# Shaping a minibinder against Antigen 43

The target, a truncated Antigen 43 from Escherichia coli: MHNGGTASGTVVNSDGWQIIKEGGLADFTTVNQKGKLQVNAGGTATNVTLKQGGALVTSTAATVLGRPSGEFHVENGKADGVVLESGGRLDVLEGHSAWKTLVDDGGTLAVSAGGKATGVTMTSGGALIADQWCHC

The starting minibinder, 94 residues long: LKLIIDINKGLSEKELADKVKKRFSKKQQKDFIKFIRAMRKNGKRAIIIFDDDKGIIKLRMPKSPNATKGPVEFTFESVEDFIKLIKAFVKQLQ

The predicted pose of the binder on its target:
């Protein structure tokens, strides 16, 4: 299910959960409906196909490159074009940024103090967390 | 031309409605006032910047005066996306 080393060509189906830990690498991962790909800080996933209803769980401290090239990415503290749905989550860390994030039903965008998000699109089923709001 | 709204500066809901009426539809104005009301009720801070020259809206949510970290900042290229996001915040502030 999860791998701190290297994996290639993984297909994550319903109730499947691939976890890529720090230093881990996965290439050509396909996330189908109700599958989950989790990429922890310092983990790397390249050529990711995220299908409708698939969940991506990651942060801006990870590297996640969508397929085809330029479709979406999380790299170098910047996220662009990430789609969050069905349990998907993106954590935007301090000093990091996200662009064109779609937060659809069951998705969560969490932005830490000092983080920025530009061009967020929300649906009624999406959730947003702004870390500076835990107290006054 | 910029319009800057700091929700902690004591403007009434009527005054706020007047300041934004040219930028929002009637429905959007209602949603915006609901957001302001929810923020004030919960003791939260926000600064909204309408930058007409760049065609963007910024929502800055600074920490307390003694915070060591910068504010959370959202930038929008459309009024519609801004309104959608602040509606999500209203649900969270209940």
């Amino acid at each position: 299910m999860h791998n701190g080393g290297t994996a290639s060509g993984t297909v994550v189906n319903s109730d499947g959960w691939q976890i890529i830990k720090e230093g881990g690498l996965a290439d050509f991962t396909t996330v189908n409906q109700k599958g989950k790909l989790q990429v922890n800080a310092g983990g790397t996933a390249t050529n990711v196909t995220l299908k409708q209803g698939g969940a991506l769980v990651t942060s801006t401290a990870a590297t996640v490159l969508g397929r085809p090239s330029g479709e979406f990415h999380v790299e170098n503290g910047k996220a662009d074009g990430v789609v969050l749905e069905s349990g998907g989550r993106l954590d935007v860390l301090e000093g990091h940024s996200a662009w064109k994030t779609l937060v659809d039903d069951g998705g969560t965008l969490a932005v830490s103090a000092g983080g920025k998000a530009t061009g967020v699109t929300m649906t009624s089923g999406g959730a947003l967390i702004a870390d500076q709001w835990c107290h006054c | 031309l910029k319009l800057i709204i700091d929700i902690n500066k004591g403007l009434s809901e009527k005054e706020l409605a007047d300041k934004v009426k040219k930028r929002f539809s009637k429905k959007q104005q209602k949603d915006f006032i609901k957001f302001i009301r929810a923020m004030r009720k919960n003791g939260k801070r926000a600064i909204i910047i309408f930058d007409d020259d760049k065609g963007i809206i910024k929502l800055r949510m600074p920490k307390s005066p003694n915070a060591t970290k910068g504010p959370v900042e959202f930038t929008f290229e459309s009024v519609e996306d801004f309104i959608k996001l602040i509606k999500a915040f209203v649900k969270q502030l209940q």

The site spanned short strands and loops near the target's C-terminus. Binder strand 4 and its preceding loop ran along target G114, G115, A117 and G119, pairing backbone to backbone. Binder V72 and F74 rested against target V111, while helix 3 covered target V120, M122, L128 and A130. To one side, binder M39, K44 and M61 met target W133.

Every statement about binding here, like every structure, comes from computation rather than experiment. Each round changed the template, meaning the best design so far. All changes were to the binder, and residues numbered above 100 belong to the target.

## Round 1: P71D

The loop change P71D left predicted affinity about level, and the template was kept. Aspartate made the same backbone hydrogen bond to target G114 as proline had, suggesting that this bond did not need the ring.

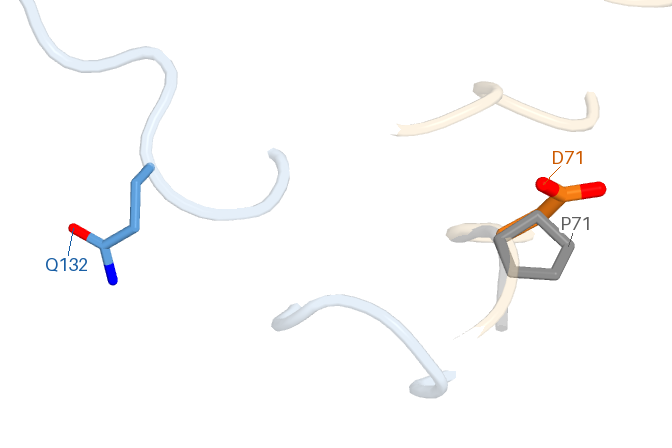
P71D near target Q132, with the old side chain gray, the new one orange and target residues blue. Here and below, any dashes link polar atoms that lie close in one sampled model; the description keeps to bonds found in a majority of the models.

## Round 2: M61Y

M61Y, in a loop, roughly tied with the template in the prediction and was not adopted. Methionine had leaned on target W133. Tyrosine kept that contact, reached Q132 and hydrogen-bonded to the backbone of W133 and C134, but these additions brought no clear benefit.

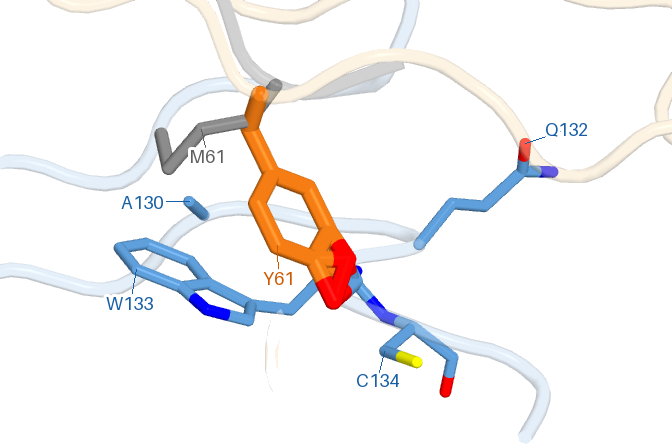
M61Y beside target A130, Q132, W133 and C134.

## Round 3: K44V/D81W/K91Q

With K44V/D81W/K91Q, predicted affinity fell sharply. In the template, loop residue K44 lay against target W133, while on helix 3, D81 grazed V120 and T121 and K91 hydrogen-bonded to the S124 backbone. The variant, stripped of three charges, could not be placed reliably, and no single change could be blamed.

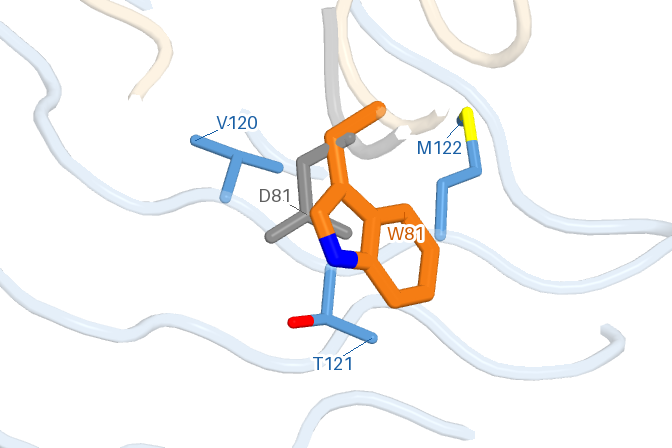
D81W near target V120, T121 and M122.

## Round 4: F89V

F89V, on helix 3, made little difference to predicted affinity, so the template stayed. Phenylalanine had covered target L128 and A130, whereas the smaller valine met W133. A large aromatic ring therefore seemed dispensable here.

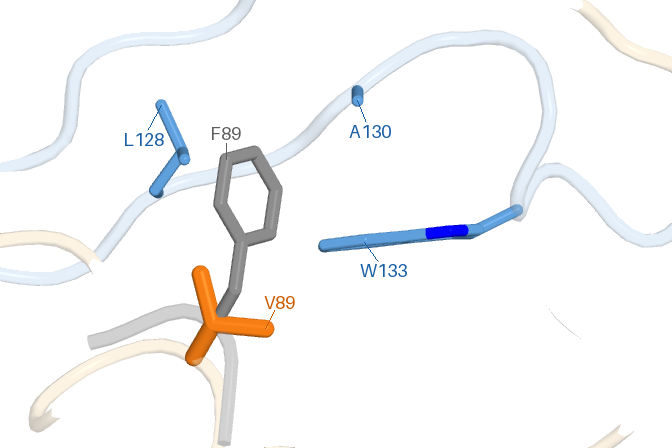
F89V with target L128, A130 and W133.

## Round 5: V72F

V72F came out far behind in the prediction. Valine, just ahead of strand 4, had nestled against target V111 and A130, and phenylalanine yielded no trustworthy pose. The ring was probably too bulky for a space so close to the paired backbones.

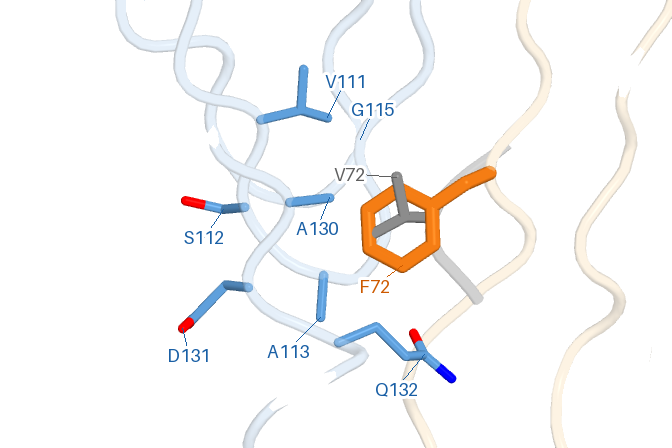
V72F among target V111, S112, A113 and A130.

## Round 6: P71L/E73L/Q92F

Predicted affinity fell steeply with P71L/E73L/Q92F, and the binder's placement became uncertain. P71 and E73 had paired with the target backbone at G114, G115 and A117. Q92, on helix 3, had touched L128 and hydrogen-bonded to its backbone. A phenylalanine side chain cannot make that bond, which offered one possible explanation.

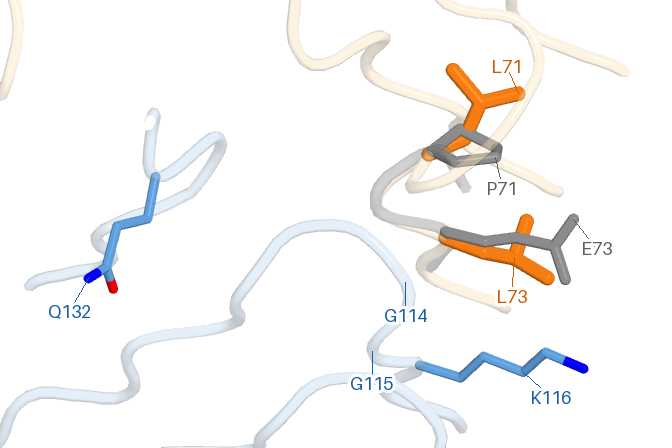
E73L and P71L near target G114, G115, K116 and Q132.

## Round 7: G43S/F74D

G43S/F74D finished far behind the template in the prediction, without a dependable pose. Loop residue G43 had no lasting target contact, but F74, on strand 4, had pressed against V111 and A117. Burying a charge in that hydrophobic patch was the likelier cause, although it was not tested alone.

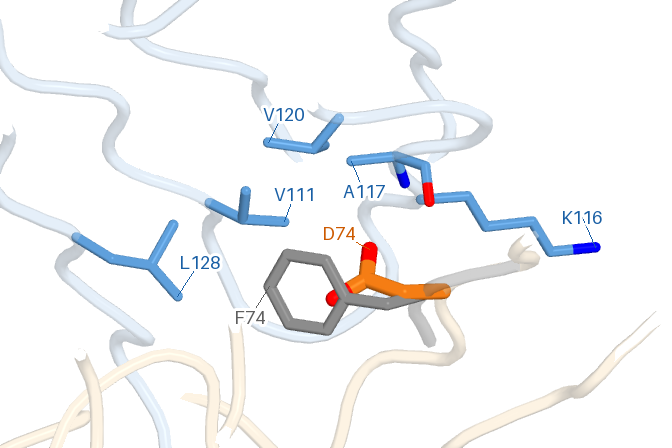
F74D, laid onto the earlier design's pose, with target V111, A117, V120 and L128.

## Round 8: K69D/G70Y/F89Y

With K69D/G70Y/F89Y, predicted affinity rose, and the variant became the template. In the loop, Y70 kept glycine's backbone bond to target G114 and added packing against it, while position 69 still made no stable contact. Y89 only brushed L128, where phenylalanine had packed. The added surface at 70 may have helped, but the three effects could not be separated.

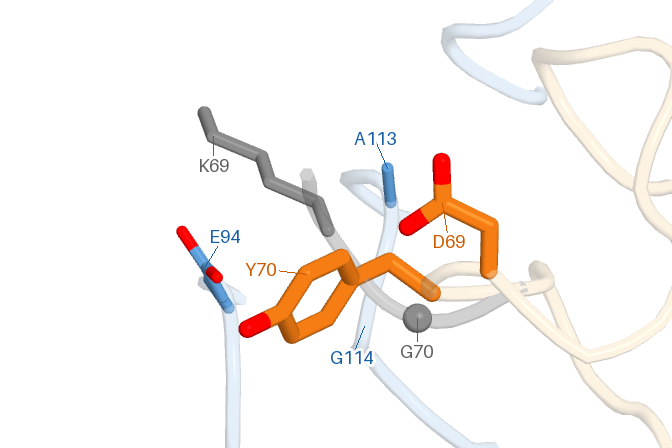
G70Y and K69D near target E94, A113 and G114.

## Round 9: E73W/Q92F

E73W/Q92F caused a large fall in predicted affinity and left no credible pose. E73 had paired with target G115 and A117, and Q92 had contacted A127 and L128, bonding to the latter's backbone. Q92F was shared with round 6, which cast suspicion on it, though E73 was replaced both times too.

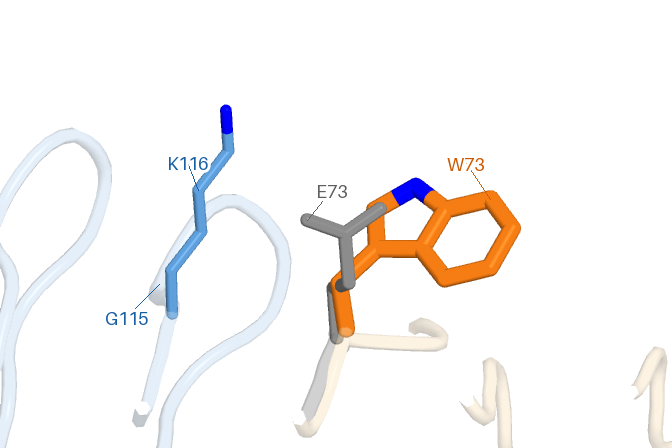
E73W, laid onto the earlier design's pose, beside target G115 and K116.

## Round 10: K44R/A88I/Y89A

The prediction put K44R/A88I/Y89A far behind, with its position on the target unresolved. K44 and Y89 had only skimmed target Q132 and L128, respectively, while A88 on helix 3 sat against M122. Branched isoleucine may have crowded that spot, but the other changes could also have contributed.

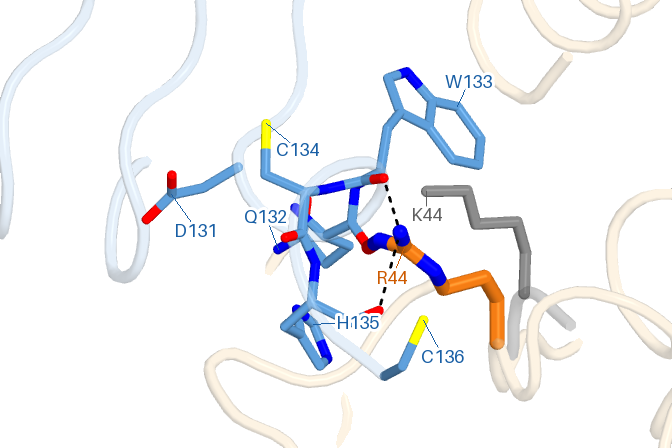
K44R near target residues D131 through C136.

## Round 11: K44F/P62L/P71T

Predicted affinity fell with the loop changes K44F/P62L/P71T. F44 gained packing against target W133, and L62 remained peripheral. T71 lost the backbone bond to G114, and the bonds from Y70 to G114 and E73 to G115 vanished too. This fraying probably outweighed the new aromatic contact, whichever change caused it.

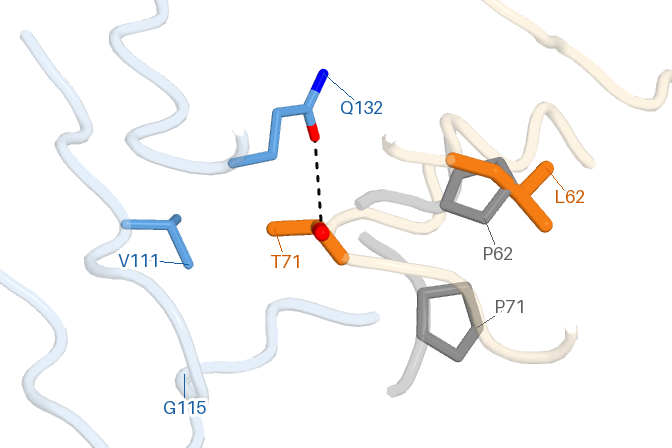
P71T and P62L, with the old binder laid onto the new pose, near target V111, G115 and Q132.

## Round 12: Q92R

On its own, Q92R came out far behind in the prediction. Glutamine had fitted against target A127 and L128 and bonded to the L128 backbone; with arginine, no reliable complex emerged. Arginine can donate hydrogen bonds too, so its length or charge was the more plausible problem.

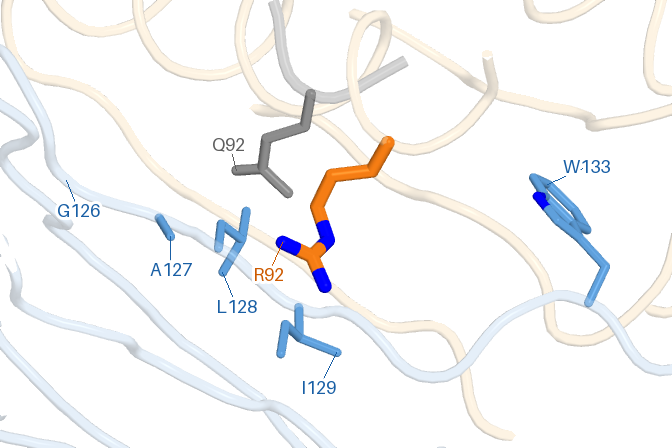
Q92R beside target A127, L128 and I129.

## Round 13: P65L/K84N

P65L/K84N came out ahead in the prediction and was carried forward. Loop position 65 made no persistent contact either way. On helix 3, the shorter, neutral N84 settled against target M122, which lysine had scarcely reached. Y89 gained contact with A130, K91 bonded to the S124 backbone, and Q92 moved its hydrogen bond from L128 to A130. The helix may have reseated, though neither change could be credited alone.

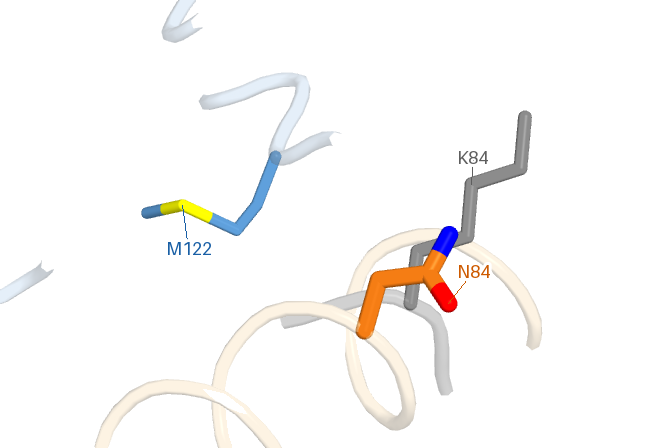
K84N beside target M122.

## Round 14: D81S

After D81S, on helix 3, predicted affinity fell sharply. Aspartate and serine both made only glancing contact with target V120 and T121. Elsewhere, L85 gained M122 and K91 lost its bond to S124. These small shifts did not explain so large a fall.

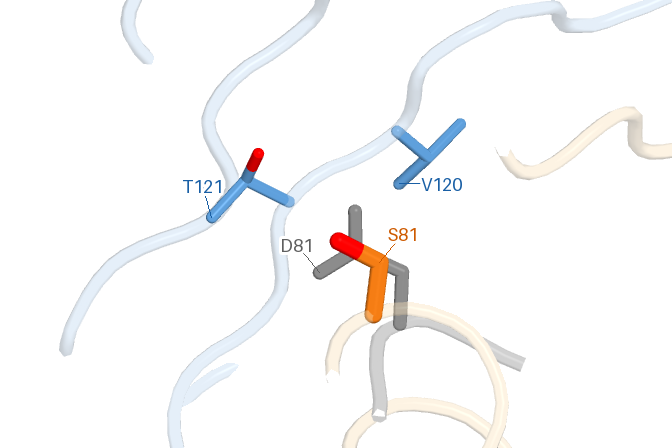
D81S near target V120 and T121.

## Round 15: E73N/Q92I

E73N/Q92I landed far behind in the prediction and gave no convincing pose. E73 had paired with target G115 and A117, while Q92 lay against I129 and bonded to the A130 backbone. Losing glutamine's amide plausibly hurt, although the change at 73 again clouded the cause.

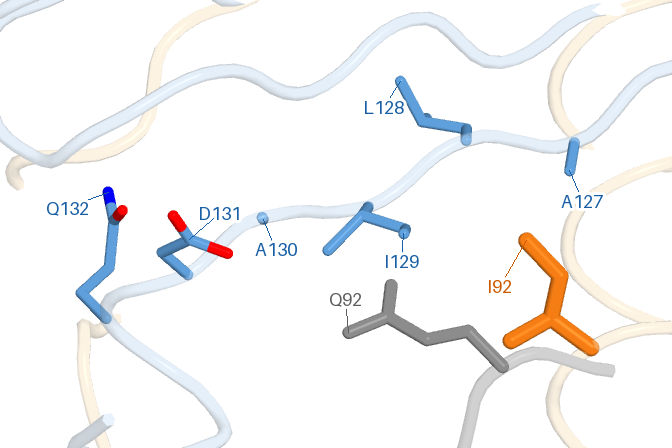
Q92I with target A127, L128, I129 and A130.

## Round 16: Q92H

Predicted affinity fell with Q92H. Histidine preserved the contact with target I129 but lost the hydrogen bond to A130. Y70 also lost its packing against G114, and new contacts with Q132 did not compensate. Together with round 12, this suggested that position 92 depended on glutamine's particular geometry as well as its polarity.

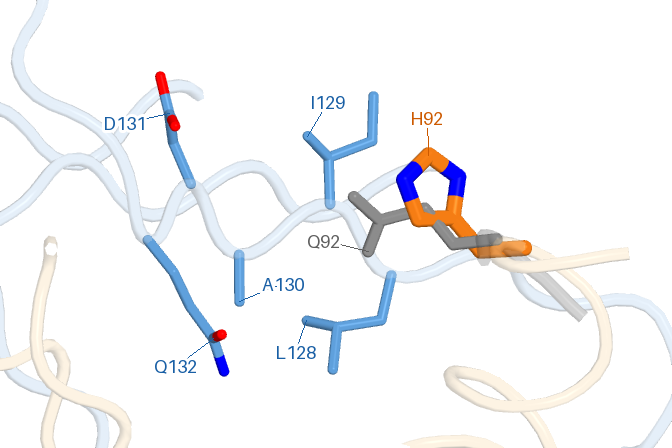
Q92H near target I129, A130 and Q132.

## Round 17: E73F/T75H

E73F/T75H, both on strand 4, came out far behind in the prediction, with no well-defined pose. The original residues had paired with target G115, A117 and G119, and T75 had also rested on T118. Side chains can influence backbone pairing, so losing strand-favoring threonine or adding two rings may have disturbed it.

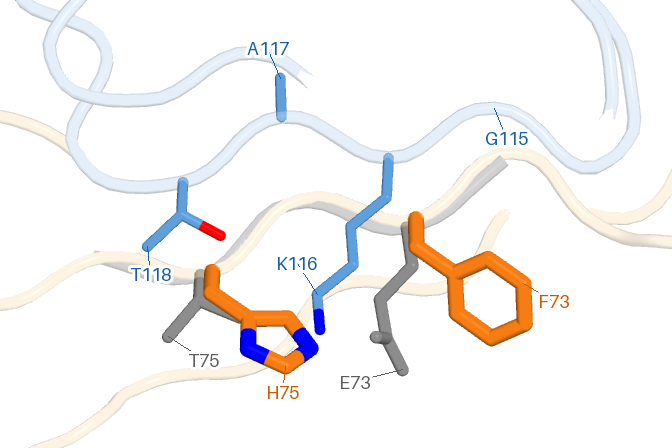
T75H and E73F along target G115, K116, A117 and T118.

## Round 18: V72P

With V72P, predicted affinity rose, making this variant the template. Valine had by then contacted only target V111, whereas proline reached V111, S112, A113 and A130. Other contacts shifted, with L85 replacing N84 against M122. Proline's compact ring probably filled a space too tight for phenylalanine, and may also have stiffened the loop.

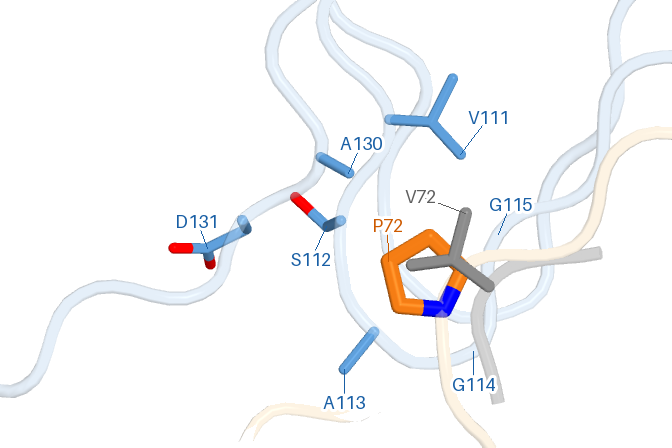
V72P among target V111, S112, A113 and A130.

## The final design

The best design came from round 18. It carried P65L/K69D/G70Y/V72P/K84N/F89Y and stood far ahead of the start in the prediction, with a confidently modelled interface.

Its sequence: LKLIIDINKGLSEKELADKVKKRFSKKQQKDFIKFIRAMRKNGKRAIIIFDDDKGIIKLRMPKSLNATDYPPEFTFESVEDFINLIKAYVKQLQ

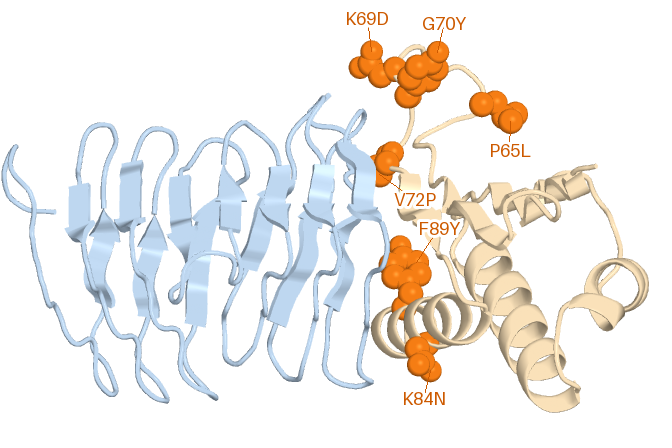
The whole final complex, with the target pale blue, the binder pale orange and side chains that differ from the start as orange spheres.

## What this target wants from a binder

The predictions favored intact backbone pairing from binder positions 70, 73 and 75 to target G114, G115, A117 and G119. E73 and T75 were best retained, though neither was changed alone. Beside this pairing, they favored hydrophobic side chains of the right size: compact proline at 72 against V111 and A130, and phenylalanine at 74 against V111, A117 and L128.

On helix 3, the favored design placed L85 and small A88 over the target's V120, M122 and L128 patch, with glutamine at 92 bonding to the target backbone. Aspartate was preferred to serine at 81, for reasons the contacts left unclear. Positions 61, 71 and 89 each tolerated a single substitution.

The predictions argued against bulk at 72, replacing Q92 and, less certainly, a charge at 74. Extra contacts around target Q132 and W133 did not reliably raise predicted affinity, and appeared a poor trade for hydrogen bonds to the target's backbone along the main site.